# Nanobody mutations against a bacterial DUF2190 family protein

The target is a bacterial DUF2190 family protein: MKSFVQHGDTLTVVAPTAVGSGEGVLVGSIFGVAVTAAAGGANVPIKTTGVFNLAKTGSQEWNAGDLVYWDNANKRCTTVATGNALIGVAVAPVPDGAGDTIGRVRLNGAFGFPVAA

The starting nanobody, numbered sequentially rather than by an antibody scheme, is: EVQLLESGGGLVQPGGSLRLSCAASGRTDGIYIMAWFRQAPGKERELVSEIDHRGGTNYADSVKGRFTISRDNSKNTLYLQMNSLKPEDTAVYYCNALILRDLNFYTYWGQGTLVTVSS

Structure prediction before any mutation:
């Protein structure tokens, strides 16, 4: 099939800023997790599907199945939709403690859907 | 691993100032966020302020305008300048680090330093 280029579970994007390996990366509506570190302006492979531990805002209880959004200003996940981009779902609960700042997210494998402020 | 050691706590009168320090040692590569939390007796631990690896900061509403977070990357040291202190600021203050390393996140806590604001 001549129109097929590649599987879409890993994409190469231009890093908008310096990124660390395992950091969430949003480029327009493309969201993924960086496989390697990269300087801003450099190419970086990102995983657009899969289950990842990601930084999360504290003081926010998650339940399995909750929609998860990327807060690109603070570079972490939240269940607050407004002003953030839908990236997937929580696959495990997380307590609402101030120091509960890691969450497990299954990426939706589609676009990060921006939700207007 | 990472060790966090707080210092600079003490007794101060209302309206006074203190500067907290948190020295990070060990495997300090990959610091994603460093933060100050506090816990008053009988209360849950709360976020006071945080600074990310790019220098972005956030503050709790109750301390905004009075507290300033900063970091010296060359010394791996986090600071909290606390001005115009109130009795409500009395708490044990904890340093916290969120580390991104090897495609994973880890959290580390200091043992805390007591701040008492009392006449």
């Amino acid at each position: 099939m001549k129109s097929f280029v590649q599987h879409g579970d890993t994409l190469t994007v231009v890093a908008p800023t310096a990124v660390g390996s395992g950091e969430g990366v949003l480029v327009g509506s493309i969201f993924g997790v960086a496989v390697t570190a990269a300087a801003g302006g450099a190419n970086v492979p990102i995983k657009t599907t899969g289950v990842f531990n990601l930084a999360k805002t504290g003081s926010q209880e998650w339940n399995a199945g909750d929609l998860v959004y990327w807060d690109n200003a603070n570079k972490r996940c939240t269940t607050v939709a407004t002003g953030n981009a839908l990236i997937g779902v929580a696959v495990a609960p997380v307590p609402d403690g101030a120091g509960d700042t890691i969450g497990r997210v299954r990426l939706n494998g589609a676009f990060g859907f921006p939700v207007a402020a | 691993e990472v060790q966090l050691l707080e210092s600079g706590g003490g007794l101060v009168q209302p309206g006074g100032s203190l500067r907290l320090s948190c020295a990070a040692s060990g495997r300090t590569d990959g610091i994603y966020i460093m933060a100050w939390f506090r816990q008053a007796p009988g209360k849950e631990r709360e976020l006071v302020s945080e600074i990310d690896h790019r220098g972005g900061t956030n503050y709790a509403d109750s301390v905004k305008g009075r507290f300033t977070i900063s970091r010296d990357n060359s010394k791996n040291t986090l600071y909290l300048q606390m001005n115009s202190l109130k009795p409500e600021d009395t708490a044990v203050y904890y340093c916290n680090a969120l580390i991104l390393r090897d495609l994973n996140f880890y959290t580390y806590w200091g043992q805390g330093t007591l701040v008492t604001v009392s006449s």

All structures and all changes in binding described here are computed predictions, and none has been checked by experiment.

## E50W

With the starting nanobody as the reference, the CDR2 mutation E50W gives a much poorer predicted binder. In the reference, E50 forms a salt bridge with target R76, whereas the mutant cannot be placed reliably on the target. Tryptophan removes the negative charge and adds a large, rigid ring, and either change could be responsible.

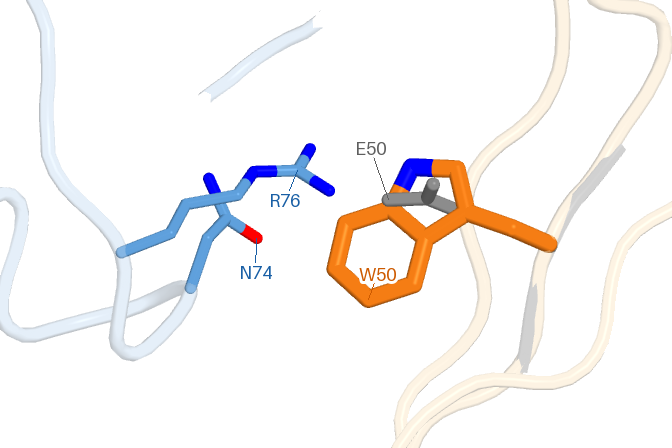
E50W is laid onto the reference pose near target N74 and R76, with the old side chain in gray, the new one in orange and target residues in blue. Dashes in these pictures mark polar contacts in a single prediction; only those that persist from model to model count as bonds in the text.

## I33D

The predicted effect of I33D, in CDR1, is strongly negative. Binder I33 only grazes target R76, and the aspartate mutant has no dependable binding geometry. An acid near an arginine can look attractive, but a charge is costly to shield from water unless it pairs well. Isoleucine may also support the binder's own loop, a role that its slight target contact would not reveal.

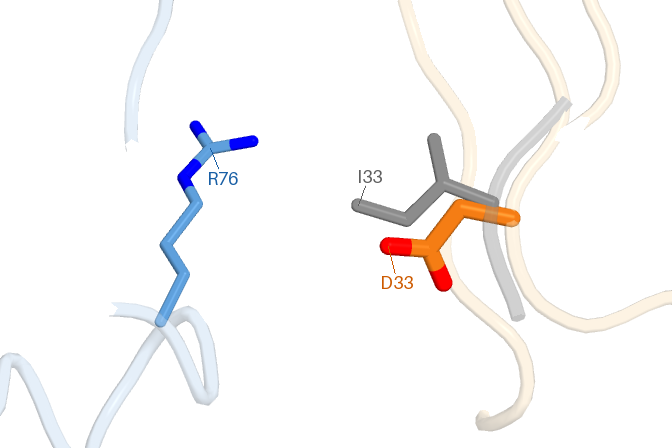
I33D is laid onto the reference pose beside target R76.

## E50D

E50D is superior by the score and becomes the reference. Aspartate is one methylene group shorter than glutamate, yet it keeps the salt bridge with target R76. Further along CDR2, binder R54 gains packing and a hydrogen bond with target T17, along with a hydrogen bond to the backbone of target A18. The shorter acid may let the loop settle into a better position while preserving the charge pair.

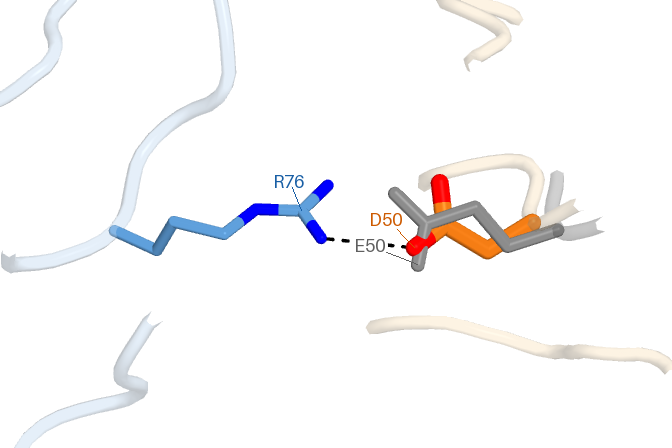
E50D is shown with target R76.

## D50Y

D50Y is predicted to weaken binding severely, so D50 stays. The aspartate's salt bridge with target R76 is no longer possible, and the model finds no convincing arrangement of the complex. Aromatic rings can stack against arginine, but neither tyrosine nor tryptophan replaces the acid here. The likely requirement is a compact, negatively charged side chain.

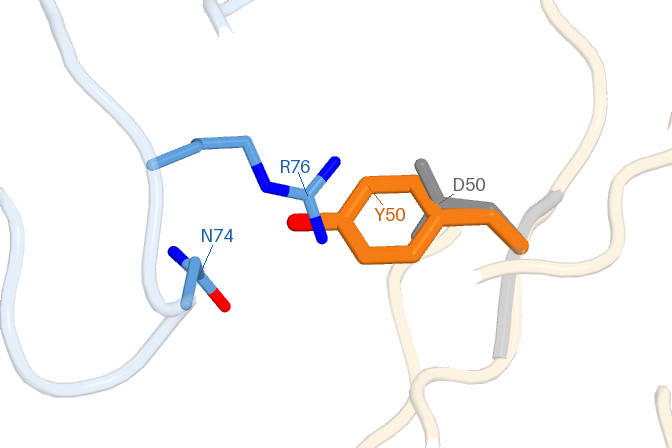
D50Y is laid onto the reference pose near target N74 and R76.

## R54Q

R54Q, in CDR2, yields a better predicted binder and joins D50 in the reference. The arginine has mixed surroundings: it forms a salt bridge with target E23 but also brings its positive charge close to target K75. Glutamine gives up both the attraction and the repulsion. It still lies against target T17 and K75 and still hydrogen-bonds to T17 and the A18 backbone.

Elsewhere, binder N104 loses its hydrogen bond to target N53. Relief from the like charge plausibly outweighs these losses, since a neutral amide can supply hydrogen bonds without repelling the lysine.

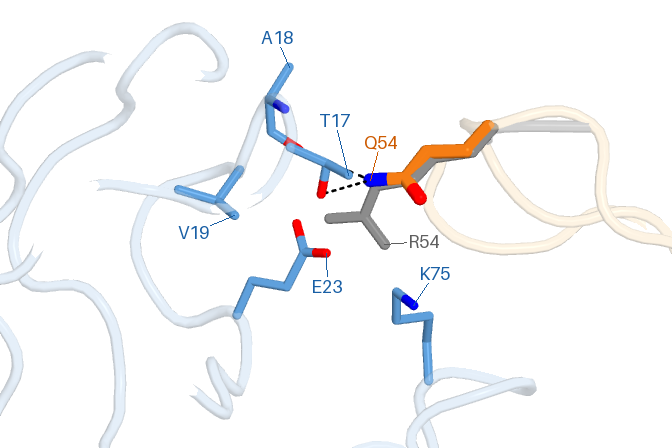
R54Q is shown among target T17, A18, V19, E23 and K75.

## L100F

The CDR3 mutant L100F is far inferior by the score and is set aside. Leucine rests against target G22 and E23, whereas phenylalanine meets S21 and G22 and leaves E23. Binder L103 also loses its contact with G22, although binder N104 recovers the hydrogen bond to target N53. The larger, flatter side chain appears to disturb the fit of the loop by more than that bond can repay.

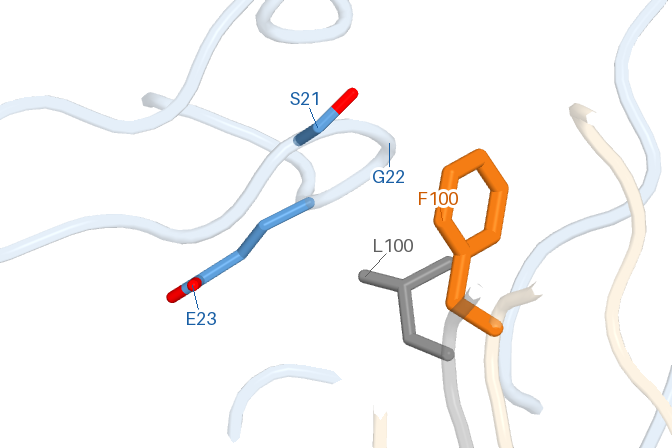
L100F is shown beside target S21, G22 and E23.

## Y32R

For Y32R, in CDR1, the predicted effect is large and negative. The reference tyrosine lies against target E23 and A55 and hydrogen-bonds to the backbone of target K75. With arginine, the placement of the binder becomes uncertain. Although arginine could in principle pair with E23, it lacks the aromatic ring and would bring a positive charge toward K75.

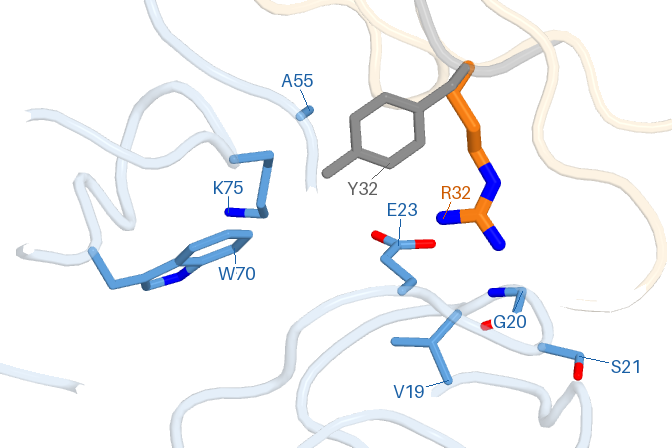
Y32R is laid onto the reference pose among target V19, G20, S21, E23, A55, W70 and K75.

## Y32W

Y32W also makes a far poorer predicted binder. No reliable complex emerges to replace the one in which tyrosine contacts target E23, A55 and the K75 backbone. Tryptophan is aromatic and can donate a hydrogen bond, but it is wider and carries its donor in a different place. Aromatic character alone therefore seems insufficient.

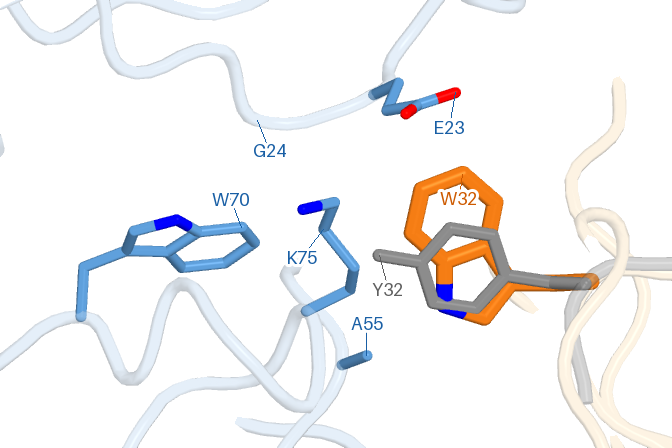
Y32W is shown with target E23, G24, A55, W70 and K75.

## Y32L

Y32L is predicted to weaken binding sharply, and the reference keeps its tyrosine. The mutant's position on the target is too uncertain for its contacts to be read. Leucine could offer a nonpolar surface to target A55, but it is shorter than tyrosine and has no side-chain group able to bond with the backbone of target K75.

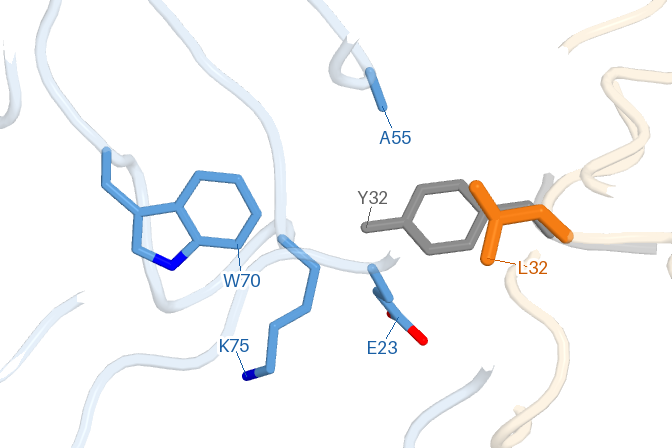
Y32L is shown with target E23, A55, W70 and K75.

## L98Y

By the score, the CDR3 mutation L98Y is greatly inferior to the reference. Binder L98 makes nonpolar contact with target A55 and I102, while the tyrosine mutant yields no trustworthy model of the complex. A longer, rigid side chain with a polar tip may be hard to accommodate against this small hydrophobic patch.

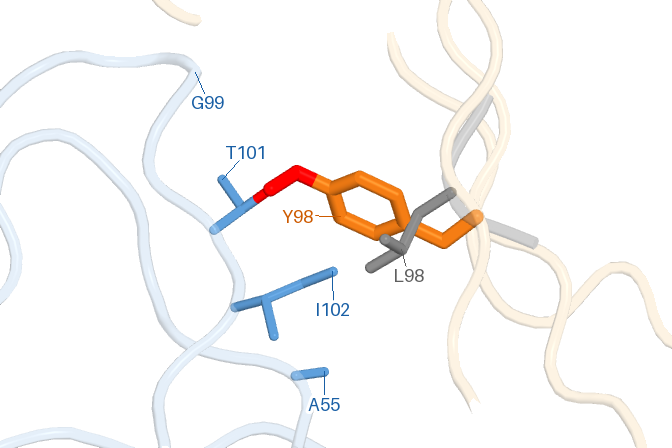
L98Y is shown near target A55, G99, T101 and I102.

## L100I

L100I has a strongly negative predicted effect and is not retained. Isoleucine keeps the leucine's contact with target G22 but loses the one with target E23, as phenylalanine does. Leucine and isoleucine are isomers of similar hydrophobicity, so the difference probably lies in shape. Branching next to the backbone changes both the reach of the side chain and the conformations the loop prefers.

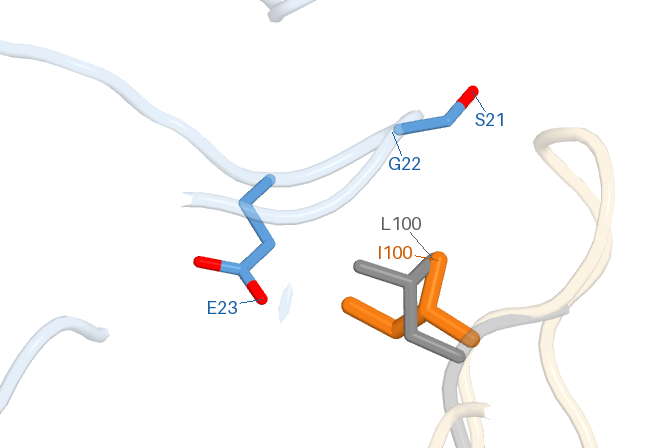
L100I is shown beside target S21, G22 and E23.

## Y106V

Y106V, in CDR3, leaves predicted binding about the same, and the reference is unchanged. Tyrosine and valine each make only glancing contact with target I102. Binder N58 loses its hydrogen bond to target N74 without an evident net cost. Tolerance of so large a reduction in size suggests that the ring at binder position 106 contributes little.

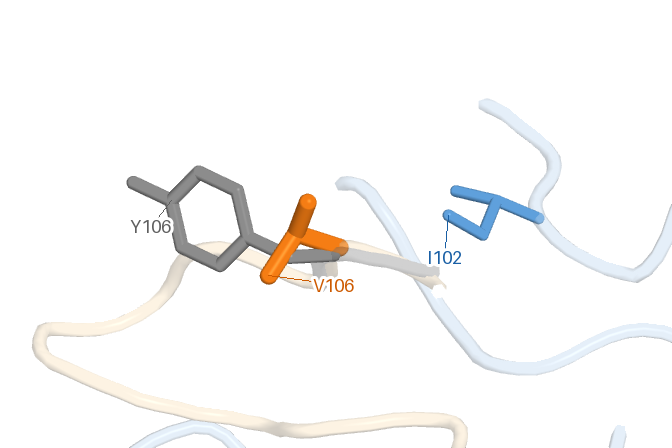
Y106V is shown near target I102.

## F105P

The CDR3 mutation F105P is predicted to strengthen binding and enters the reference alongside D50 and Q54. Phenylalanine covers target N53, L54, A55 and I102, and proline keeps all of these contacts except A55. The surrounding interface readjusts: binder D52 now meets target K75, and binder L103 reaches target V35. Meanwhile, binder L98 loses contact with target I102, and binder L100 with target G22.

This exchange of contacts does not by itself explain the gain. Proline restricts the backbone, and it may hold CDR3 in a suitable shape while offering a compact nonpolar surface to the target's strands.

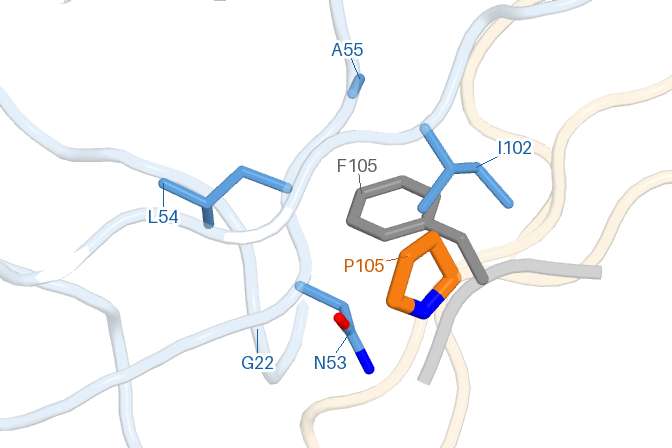
F105P is shown with target G22, N53, L54, A55 and I102.

## L100P

L100P produces a much poorer predicted binder than the new reference. Leucine now contacts only target E23, yet replacing it with proline leaves the complex without a well-defined arrangement. Proline has little reach and constrains the backbone, so what suits binder position 105 need not suit another point in the same loop. Leucine's particular shape seems to matter, as the phenylalanine and isoleucine mutants also suggest.

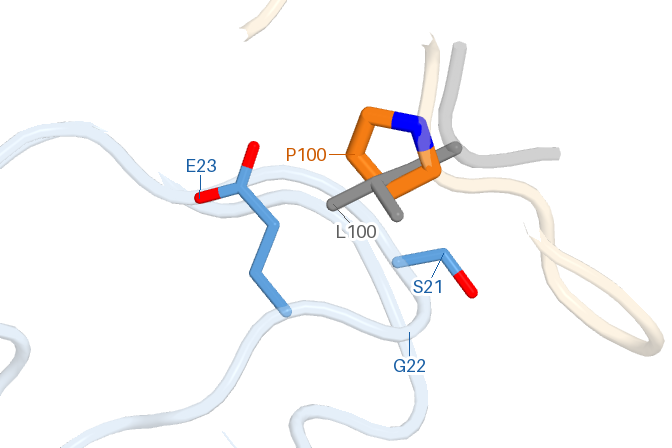
L100P is shown beside target S21, G22 and E23.

## Y32L in the P105 background

Made in the reference containing P105, Y32L is again far inferior by the score. This time the contacts can be compared. Tyrosine lies against target E23, A55 and K75 and hydrogen-bonds to the K75 backbone, whereas leucine retains only the E23 contact. Binder D52 also loses its packing against K75.

New contacts of binder H53 with target E23, and of binder L100 with target G22, do not compensate. The comparison supports the inference that tyrosine matters because it spans this site and ends in a well-placed hydroxyl.

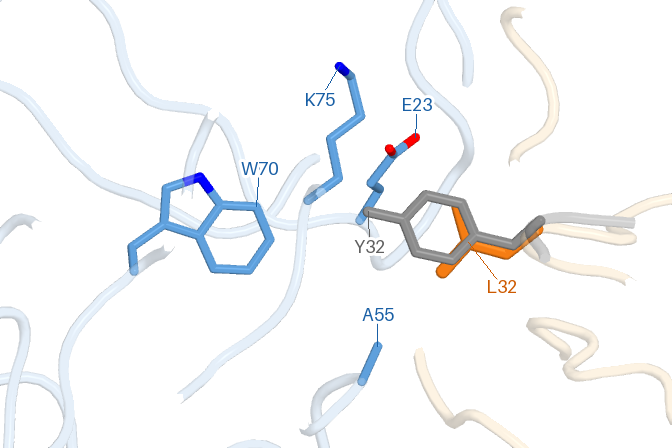
Y32L is shown in the P105 background with target E23, A55, W70 and K75.

## Y32D

The predicted effect of Y32D is heavily negative. Tyrosine's contacts with target E23, A55 and K75 give way to a complex that cannot be modelled with confidence. Aspartate might attract the lysine, but it is short, offers little packing surface and places an acid near E23. Neither charge tried at binder position 32 substitutes for the ring and its hydroxyl.

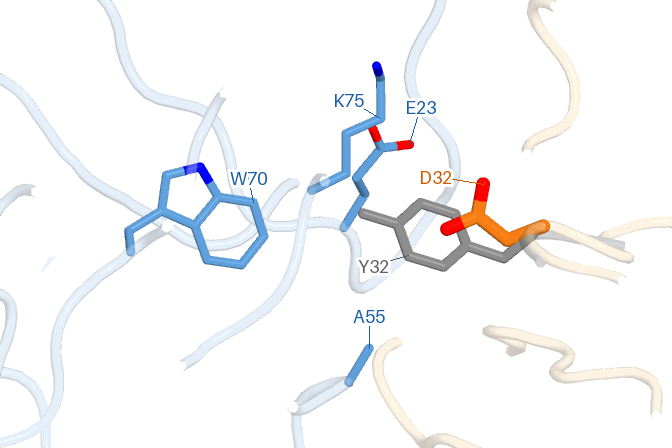
Y32D is laid onto the reference pose near target E23, A55, W70 and K75.

## Y106F

Y106F is essentially neutral by the score, so the reference retains Y106. Removing the hydroxyl leaves the same marginal contact with target I102. Together with the valine mutant, this points to a peripheral position where neither the hydroxyl nor the ring is needed.

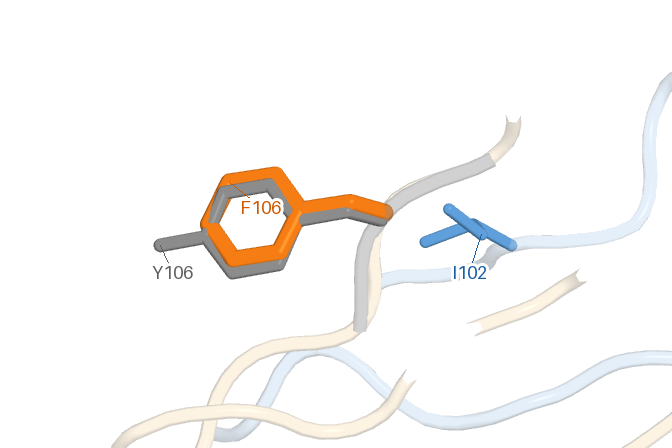
Y106F is shown near target I102.

## T107R

T107R, in CDR3, is predicted to weaken binding greatly and is not carried forward. Threonine sits against target I102, whereas arginine leaves it and hydrogen-bonds to the backbone of target A37. Binder Q54 loses its bond to the target A18 backbone, and binder P105 loses contact with target L54. Changes in both CDR2 and CDR3 suggest that the long, charged side chain shifts the binder, gaining a hydrogen bond at the expense of the wider fit.

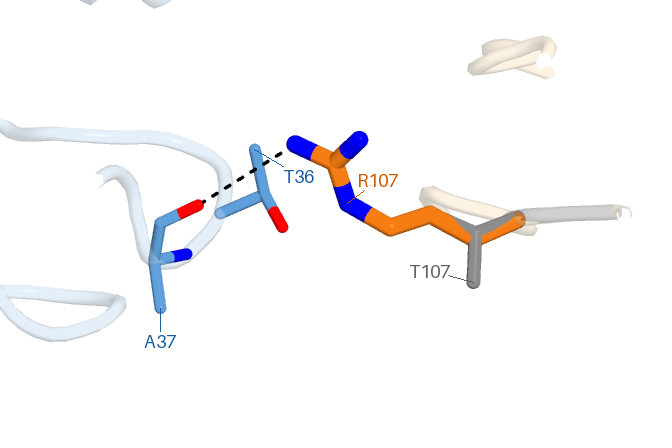
T107R is shown near target T36 and A37, with the reference binder laid onto the mutant's pose.

## The resulting design and its interface

The best design combines E50D, R54Q and F105P. It is a far better predicted binder than the starting nanobody, and its interface is modelled with confidence.

Its sequence is: EVQLLESGGGLVQPGGSLRLSCAASGRTDGIYIMAWFRQAPGKERELVSDIDHQGGTNYADSVKGRFTISRDNSKNTLYLQMNSLKPEDTAVYYCNALILRDLNPYTYWGQGTLVTVSS

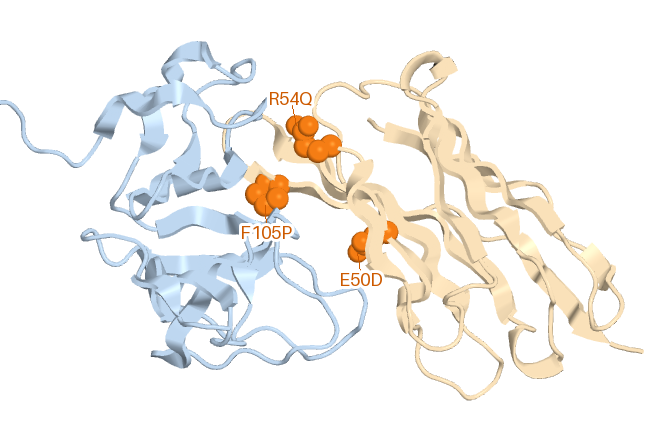
The whole final complex is shown with the target in pale blue, the binder in pale orange and the side chains that differ from the start as orange spheres.

On the polar part of the site, the predictions favor a short acid at binder position 50 to pair with target R76. At position 54 they favor a neutral hydrogen-bonding side chain beside target T17, A18 and K75. Position 32 calls for tyrosine, which spans target E23, A55 and K75 and bonds to the K75 backbone. Binder D52 adds a salt bridge with K75, while binder H53 and N58 hydrogen-bond to target E23 and N74, respectively, although these positions are untested.

In CDR3, the predictions favor compact side chains of particular shape: L98 against target A55 and T101, L100 against target E23, P105 against target N53, L54 and I102, and T107 against I102. Binder L103 meets target S21, G22 and V35, and the framework residues F37 and W109 cover the target loop around G99, though these too are untested. Position 106 accepts valine or phenylalanine with little predicted change.

The predictions argue against aromatic replacements at binder positions 50, 98 and 100, an acid at 33, and arginine at 107 or close to target K75. They also disfavor every replacement tried for binder Y32 and L100, including the seemingly conservative ones.